# Fitting a minibinder to a Xanthomonas DUF4279 protein

The site on this DUF4279 domain-containing protein from Xanthomonas poses a mixed chemical problem. Its strands display aromatic and aliphatic side chains among lysines and a few acids, so a partner has to cover greasy surface while accommodating the charges beside it. Our candidate is a 75-residue minibinder. All structures and binding effects here are computed, not measured.

Target: MNGNEFSIEVALYLKGDELEPSVVTEVLGVEPTKSHSKGKIWLTSSGKKVVEKIGLWKFSLRGAAEEYSEIIASVCEVAVRGIVPCSTIPGVTEAFLDIFLVKNSDEFGGGTFELFSDASIIRSLAETGLPIHSTLAIVPRPPSE

Starting binder: MSEIDENDFEAQVEFFEENKAKGANKSELSKLYVHIKHFYKNDATYVYEDDDDDEDDEKFAKKVMKKLKKLKASI

Here is the predicted structure of the unmutated complex.
């Protein structure tokens, strides 16, 4: 088993009570993966009404370990497309990048992440000016077959 | 592994329960669990429009935490 196989999701999250998705989309020039305004009402799968308590604009990409650098660079490029920092876009009160990694444990129930971030990736992340939230999860390996 | 519906928490829980009923192993269920937990932290920006509107955030959080504990325990 290759010990460095993992899945990755990198996302740009913009949130705010006054956030209007169309304004963010116009500033960044990219359609979001998910968005809504505060106060949006919708029905869950069981038919219950829910109300959005804060506006959201999210753009995310998913892939495998070998796409780590490409996915980070692509999401960072979206984050800097506007003329201004994302935190200054009208209606945005919270802005961050999220990196979510998931892999199987090794045969002993443990595991490691080996992440190779070259200088260009480090510069891309730094140029966004955003805090980075990271979640690295190791789950039990599948049974042998 | 199938993609998780990221639009609502109930759909993701239902997907977990369906996979468990179909005999998904611990690895598959654990992956679903960590994705649902991650969704709650970042994407679950809503509350139920029920009789308790003035306490919706705290009630939603308590319901989610109970459900996450049950899902994890059932793996």
């Amino acid at each position: 088993m290759n010990g460095n196989e993992f899945s990755i999701e990198v996302a740009l999250y913009l949130k705010g009570d006054e956030l209007e998705p169309s304004v963010v989309t116009e500033v960044l020039g990219v359609e979001p993966t998910k968005s809504h305004s505060k106060g949006k009402i919708w029905l869950t799968s069981s038919g219950k009404k829910v109300v959005e308590k804060i506006g959201l604009w999210k753009f995310s990409l998913r892939g495998a370990a070998e796409e780590y650098s490409e996915i980070i660079a692509s999401v960072c490029e979206v984050a800097v497309r506007g003329i201004v920092p994302c935190s200054t876009i009208p209606g945005v009160t919270e802005a961050f990048l999220d990196i979510f990694l998931v892999k199987n444990s090794d045969e002993f129930g443990g595991g490691t992440f080996e992440l190779f971030s070259d200088a260009s990736i480090i510069r891309s992340l730094a140029e966004t000016g955003l805090p980075i939230h990271s979640t690295l999860a190791i789950v039990p390996r599948p049974p042998s077959e | 592994m199938s993609e998780i519906d990221e639009n609502d928490f109930e759909a993701q829980v239902e997907f977990f329960e369906e996979n468990k009923a179909k005999g998904a192993n611990k690895s598959e269920l654990s992956k679903l669990y960590v994705h649902i937990k991650h969704f709650y932290k970042n994407d679950a920006t809503y509350v139920y429009e029920d009789d308790d509107d003035d306490e919706d955030d705290e009630k939603f959080a308590k319901k989610v935490m109970k459900k996450l504990k049950k899902l994890k325990a059932s793996i």

Each mutant is compared with the baseline, the best design so far.

## 1. Positions 6, 8, 42 and 46

The binder edits are E to N at position 6, D to E at 8, N to E at 42 and Y to R at 46. E6 contacts target K34 and R62, D8 target W42, T44 and S45, N42 target Y13, K15 and D98, and Y46 target W42, V50 and E52.

Once these edits are made, the binder is predicted to grip far more loosely. Binder E42 and R46 gain salt bridges but sit near like charges, target D98 and K34 respectively, while positions 6 and 8 largely disengage. Repulsion and lost aromatic packing may both contribute.

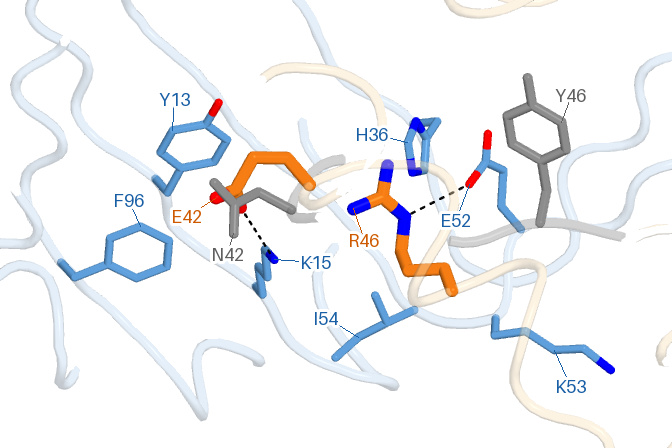
Y46R and N42E near target Y13, K15 and E52, with the old binder laid onto the new pose, old side chains gray, new ones orange and target residues blue. Throughout, dashed lines are the polar contacts of just the one model drawn; a bond that most other predictions lack is treated as absent in the text.

## 2. Position 3

We change E to F at position 3, a loop residue with no steady target contact. The edit makes for an essentially unchanged binder in the prediction. The ring lies against target R62, but binder E6 loses its hold on that arginine and on target K34, perhaps an even trade.

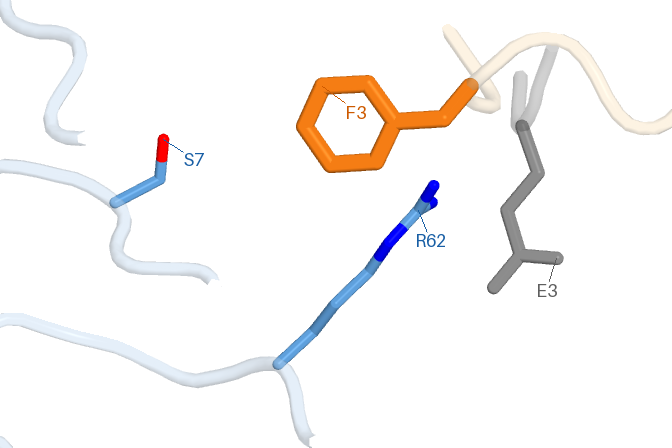
E3F with target S7 and R62.

## 3. Positions 3, 6, 10 and 57

This mutant has E to M at position 3, E to T at 6, E to I at 10 and D to K at 57. Besides E6's contacts, the old residues supply hydrogen bonds from E10 to target T44 and S46 and a salt bridge from D57 to target K53.

Predicted recognition is intact. M3 and T6 make no steady contact, I10 only grazes its partners, and K57 rests against target K53. These acids seem dispensable, although new contacts from binder N7 and D8 may compensate.

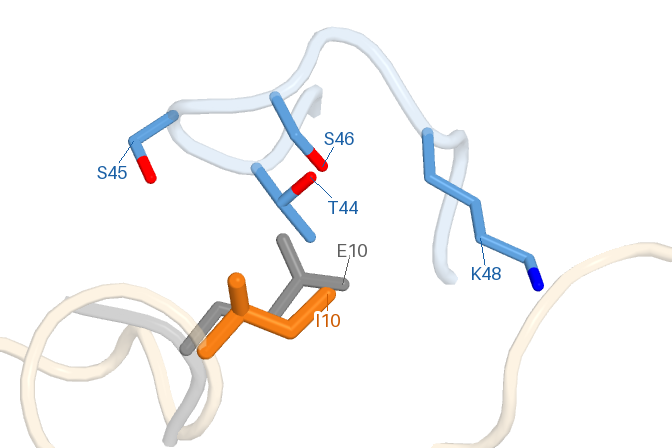
E10I beside target T44, S45, S46 and K48.

## 4. Positions 6, 8, 10 and 35

Here the edits are E to L at position 6, D to E at 8, E to Q at 10 and H to L at 35. The first three sites contact the target as before, and H35 packs against target F100.

The complex is expected to form far less readily. L6 disengages, E8 keeps only target W42, Q10 loses its hydrogen bonds, and L35 hardly reaches target F100. Since mutant 3 tolerates edits at 6 and 10, suspicion falls on 8 and 35.

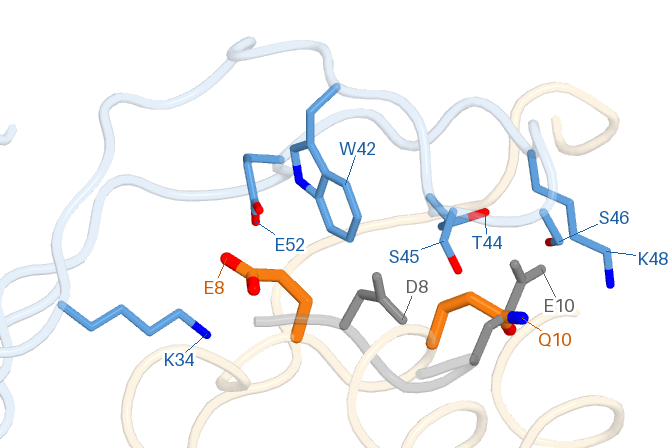
E10Q and D8E near target W42, T44, S45 and S46.

## 5. Position 3

Next is E to D at position 3, where the glutamate has no lasting partner. The modelled grip is about as tight as the baseline's. The shorter acid finds no partner either, consistent with a position that contributes little.

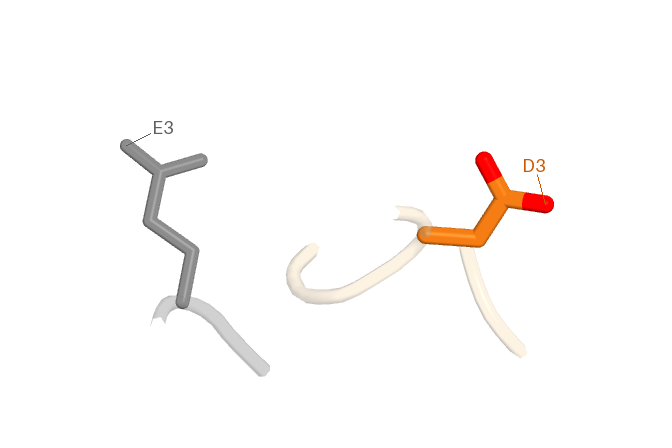
E3D, with the old binder laid onto the new pose and no target residue close enough to draw.

## 6. Positions 3, 25, 32 and 57

We combine E to D at position 3, N to S at 25, L to I at 32 and D to E at 57. Only N25, against target P143, and D57, paired with target K53, make steady contacts.

These edits make for a comparable predicted binder. S25 still meets the proline, while E57 merely brushes the lysine, again suggesting that this salt bridge is optional.

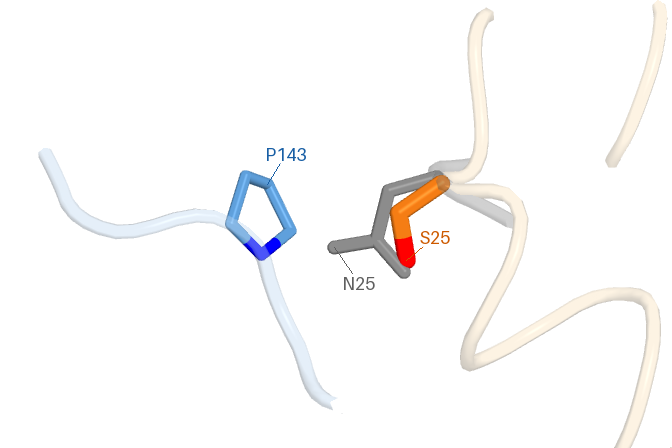
N25S beside target P143.

## 7. Position 6

Now E to N at position 6 comes alone, replacing the acid that bonds to target K34 and R62. Computed recognition holds steady. N6 scarcely touches the lysine, though binder D43 gains a backbone hydrogen bond to it. This edit by itself therefore does not explain mutant 1.

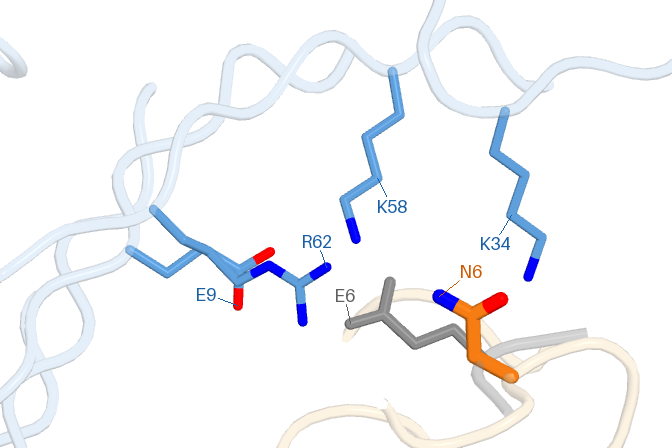
E6N near target K34 and R62.

## 8. Position 40

The edit is Y to A at position 40, in the binder's second helix, where the tyrosine has no steady target contact. The complex is predicted to form more readily, and this mutant becomes the baseline.

A40 makes no contact either, and binder D43 shifts its packing from target K58 to K34. The contacts do not explain the gain, though removing a bulky ring might let the helix settle differently.

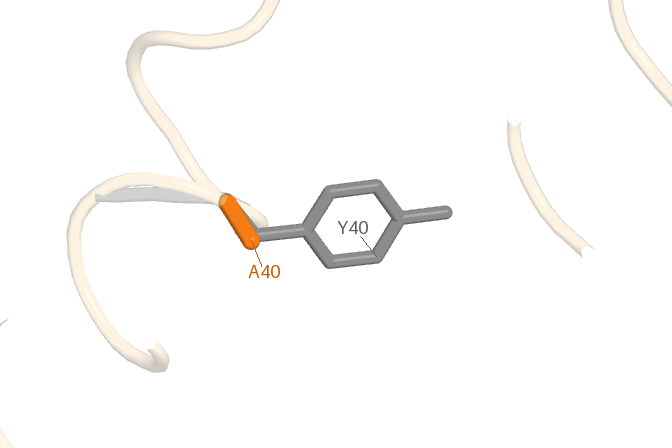
Y40A, with no target residue close enough to draw.

## 9. Positions 37, 42, 47 and 49

On the A40 baseline we make K to L at position 37, N to K at 42, V to E at 47 and E to D at 49. K37 has no steady partner, N42 meets target Y13, K15 and D98, and V47 and E49 pair through their backbones with target V51 and K49.

The expected grip is about the same, so the edits are dropped. K42 forms a salt bridge with target D98 and reaches target F96 and H133, while D49 pairs its charge with target K49. The strand pairing survives, presumably because it uses main-chain atoms. Extra contacts need not mean higher predicted affinity.

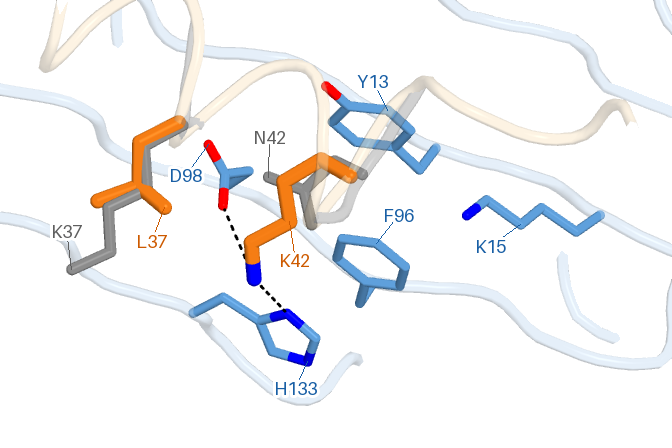
N42K and K37L with target Y13, K15, F96, D98 and H133.

## 10. Positions 48, 49, 54 and 57

The edits are Y to P at position 48, E to I at 49, D to E at 54 and D to E at 57. Y48 lies against target K48 and V50, E49 pairs with target K49, D54 has no steady contact, and D57 now only skims target K53.

Together they make for a better predicted binder, and all are carried into the new baseline. I49 keeps the backbone pairing and packs against target I41, K49, V50 and V51. E54 reaches target V51 and forms a salt bridge with K53, while P48 and E57 touch target K48 and K53 respectively. A branched hydrophobic residue plausibly suits this strand, but no single edit can take the credit.

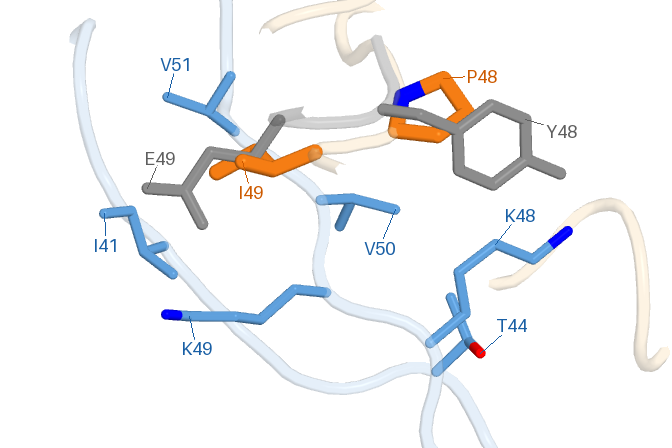
E49I and Y48P against target I41, K48, K49, V50 and V51.

## 11. Position 31

We try K to Y at position 31, where the lysine hydrogen-bonds to target N104 and packs against V139. Recognition is predicted to be much the same. The tyrosine gives up both for target V102, apparently an even exchange.

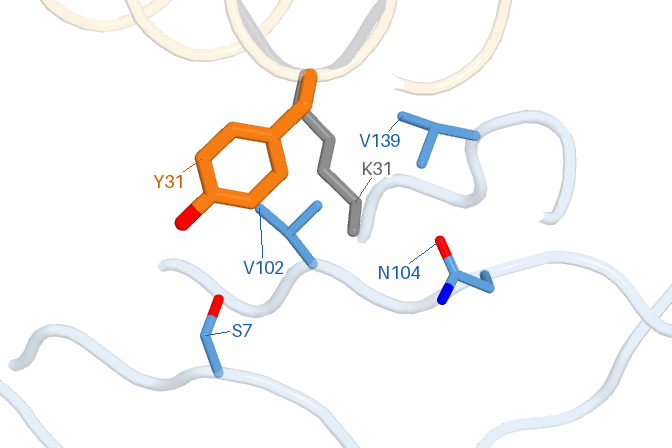
K31Y near target V102, N104 and V139.

## 12. Position 50

This mutant has D to E at position 50, a loop residue without a steady partner. The modelled complex forms about as readily. E50 also stays unengaged, and a new contact between binder K41 and target H133 brings no evident benefit.

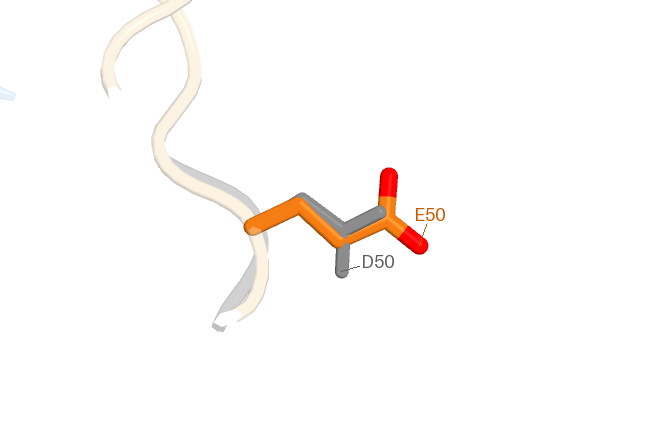
D50E, with no target residue near enough to draw.

## 13. Positions 25, 27, 38 and 45

We make N to I at position 25, S to Y at 27, H to I at 38 and T to V at 45. N25 and S27 meet the target's P140–P143 loop, with S27 bonding to its backbone. H38 hydrogen-bonds to target D98 and packs against F100. T45 bonds to target H36, E52 and the K53 backbone.

The predicted grip is far looser, and no reliable pose emerges from which to read contacts. Isoleucine and valine cannot make the old side-chain hydrogen bonds, and tyrosine may crowd the loop, but these explanations remain conjecture.

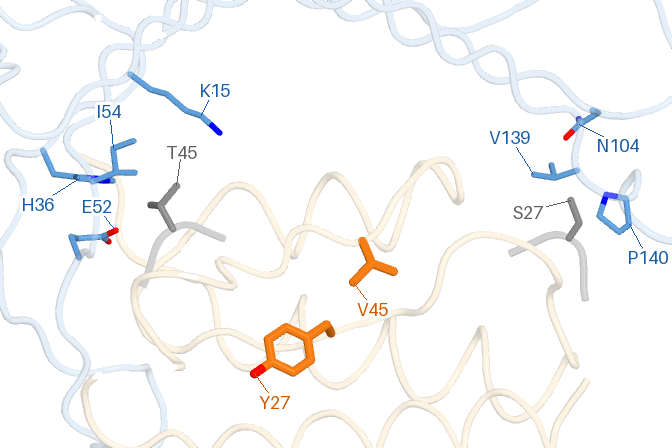
S27Y and T45V near target H36, E52 and P140, with the mutant laid onto the earlier design's pose.

## 14. Positions 8, 34, 38 and 47

The edits are D to T at position 8, V to L at 34, H to N at 38 and V to M at 47. D8 hydrogen-bonds to target S45, V34 covers target V102, A137 and V139, H38 meets target D98 and F100, and V47 contacts target V51 and K53.

The result is a much worse predicted binder. T8 loses target S45, L34 loses V139, N38 loses D98 and M47 loses K53. Every mutant altering binder D8 or H38 fares badly, which suggests that their hydrogen bonds matter, though neither is edited alone.

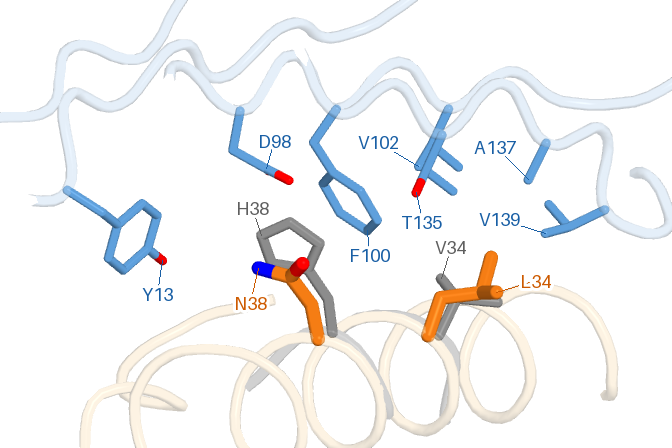
V34L and H38N over target D98, F100, V102, A137 and V139.

## 15. Position 49

We trim I to V at position 49, where isoleucine touches target I41 and K49 through V51. Computed recognition is preserved. Valine keeps everything except target I41, so that extra reach appears unnecessary.

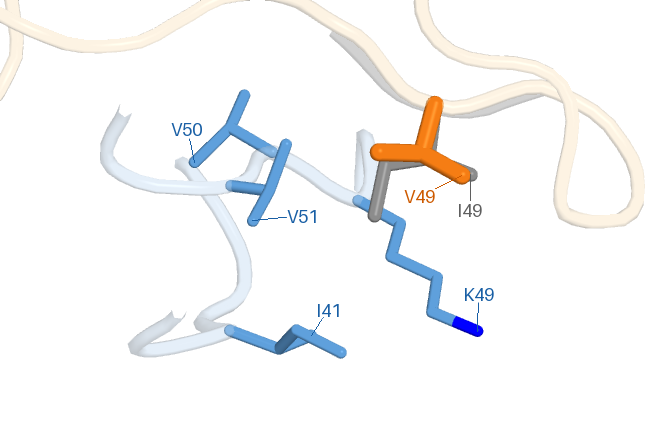
I49V beside target I41, K49, V50 and V51.

## 16. Position 43

The edit is D to E at position 43, where aspartate hydrogen-bonds to target Y13 and forms salt bridges with K34 and K58. The complex is expected to form about as readily. Glutamate retains these interactions, probably because flexible lysines can accommodate either length.

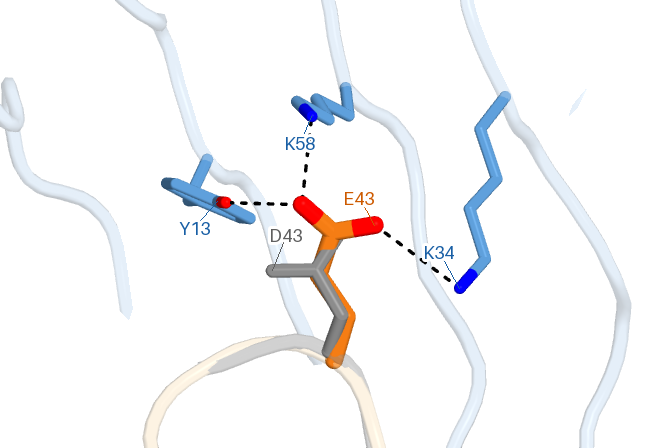
D43E among target Y13, K34 and K58.

## What this target wants

The best design overall is mutant 10, predicted to bind far better than the start. It carries Y to A at position 40, Y to P at 48, E to I at 49, and D to E at both 54 and 57.

Final binder: MSEIDENDFEAQVEFFEENKAKGANKSELSKLYVHIKHFAKNDATYVPIDDDDEEDEEKFAKKVMKKLKKLKASI

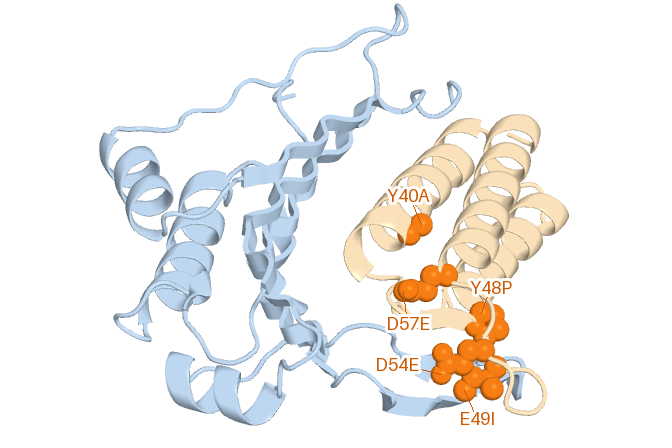
The whole final complex, with the target pale blue, the binder pale orange and side chains that differ from the start as orange spheres.

The predictions favor a helix laid across the target's sheet and a strand paired with target K49 through K53. On the binder's helix, they favor alanine over tyrosine at 40 and accept either acid at 43, between target K34 and K58. On its strand, isoleucine and valine serve equally at 49, with P48, E54 and E57 in the same favored combination.

Evidence from grouped edits suggests keeping binder V34 on the hydrophobic patch, H35 and H38 against target F100, and Y46 against target W42. It also supports a short acid at 8 and small hydroxyl side chains at 27 and 45. Binder positions 3, 6, 31 and 50 tolerate the changes tried. The things to avoid appear to be like charges beside target D98 or K34, and stripping several hydrogen-bonding side chains from binder positions 8, 27, 38 and 45 at once.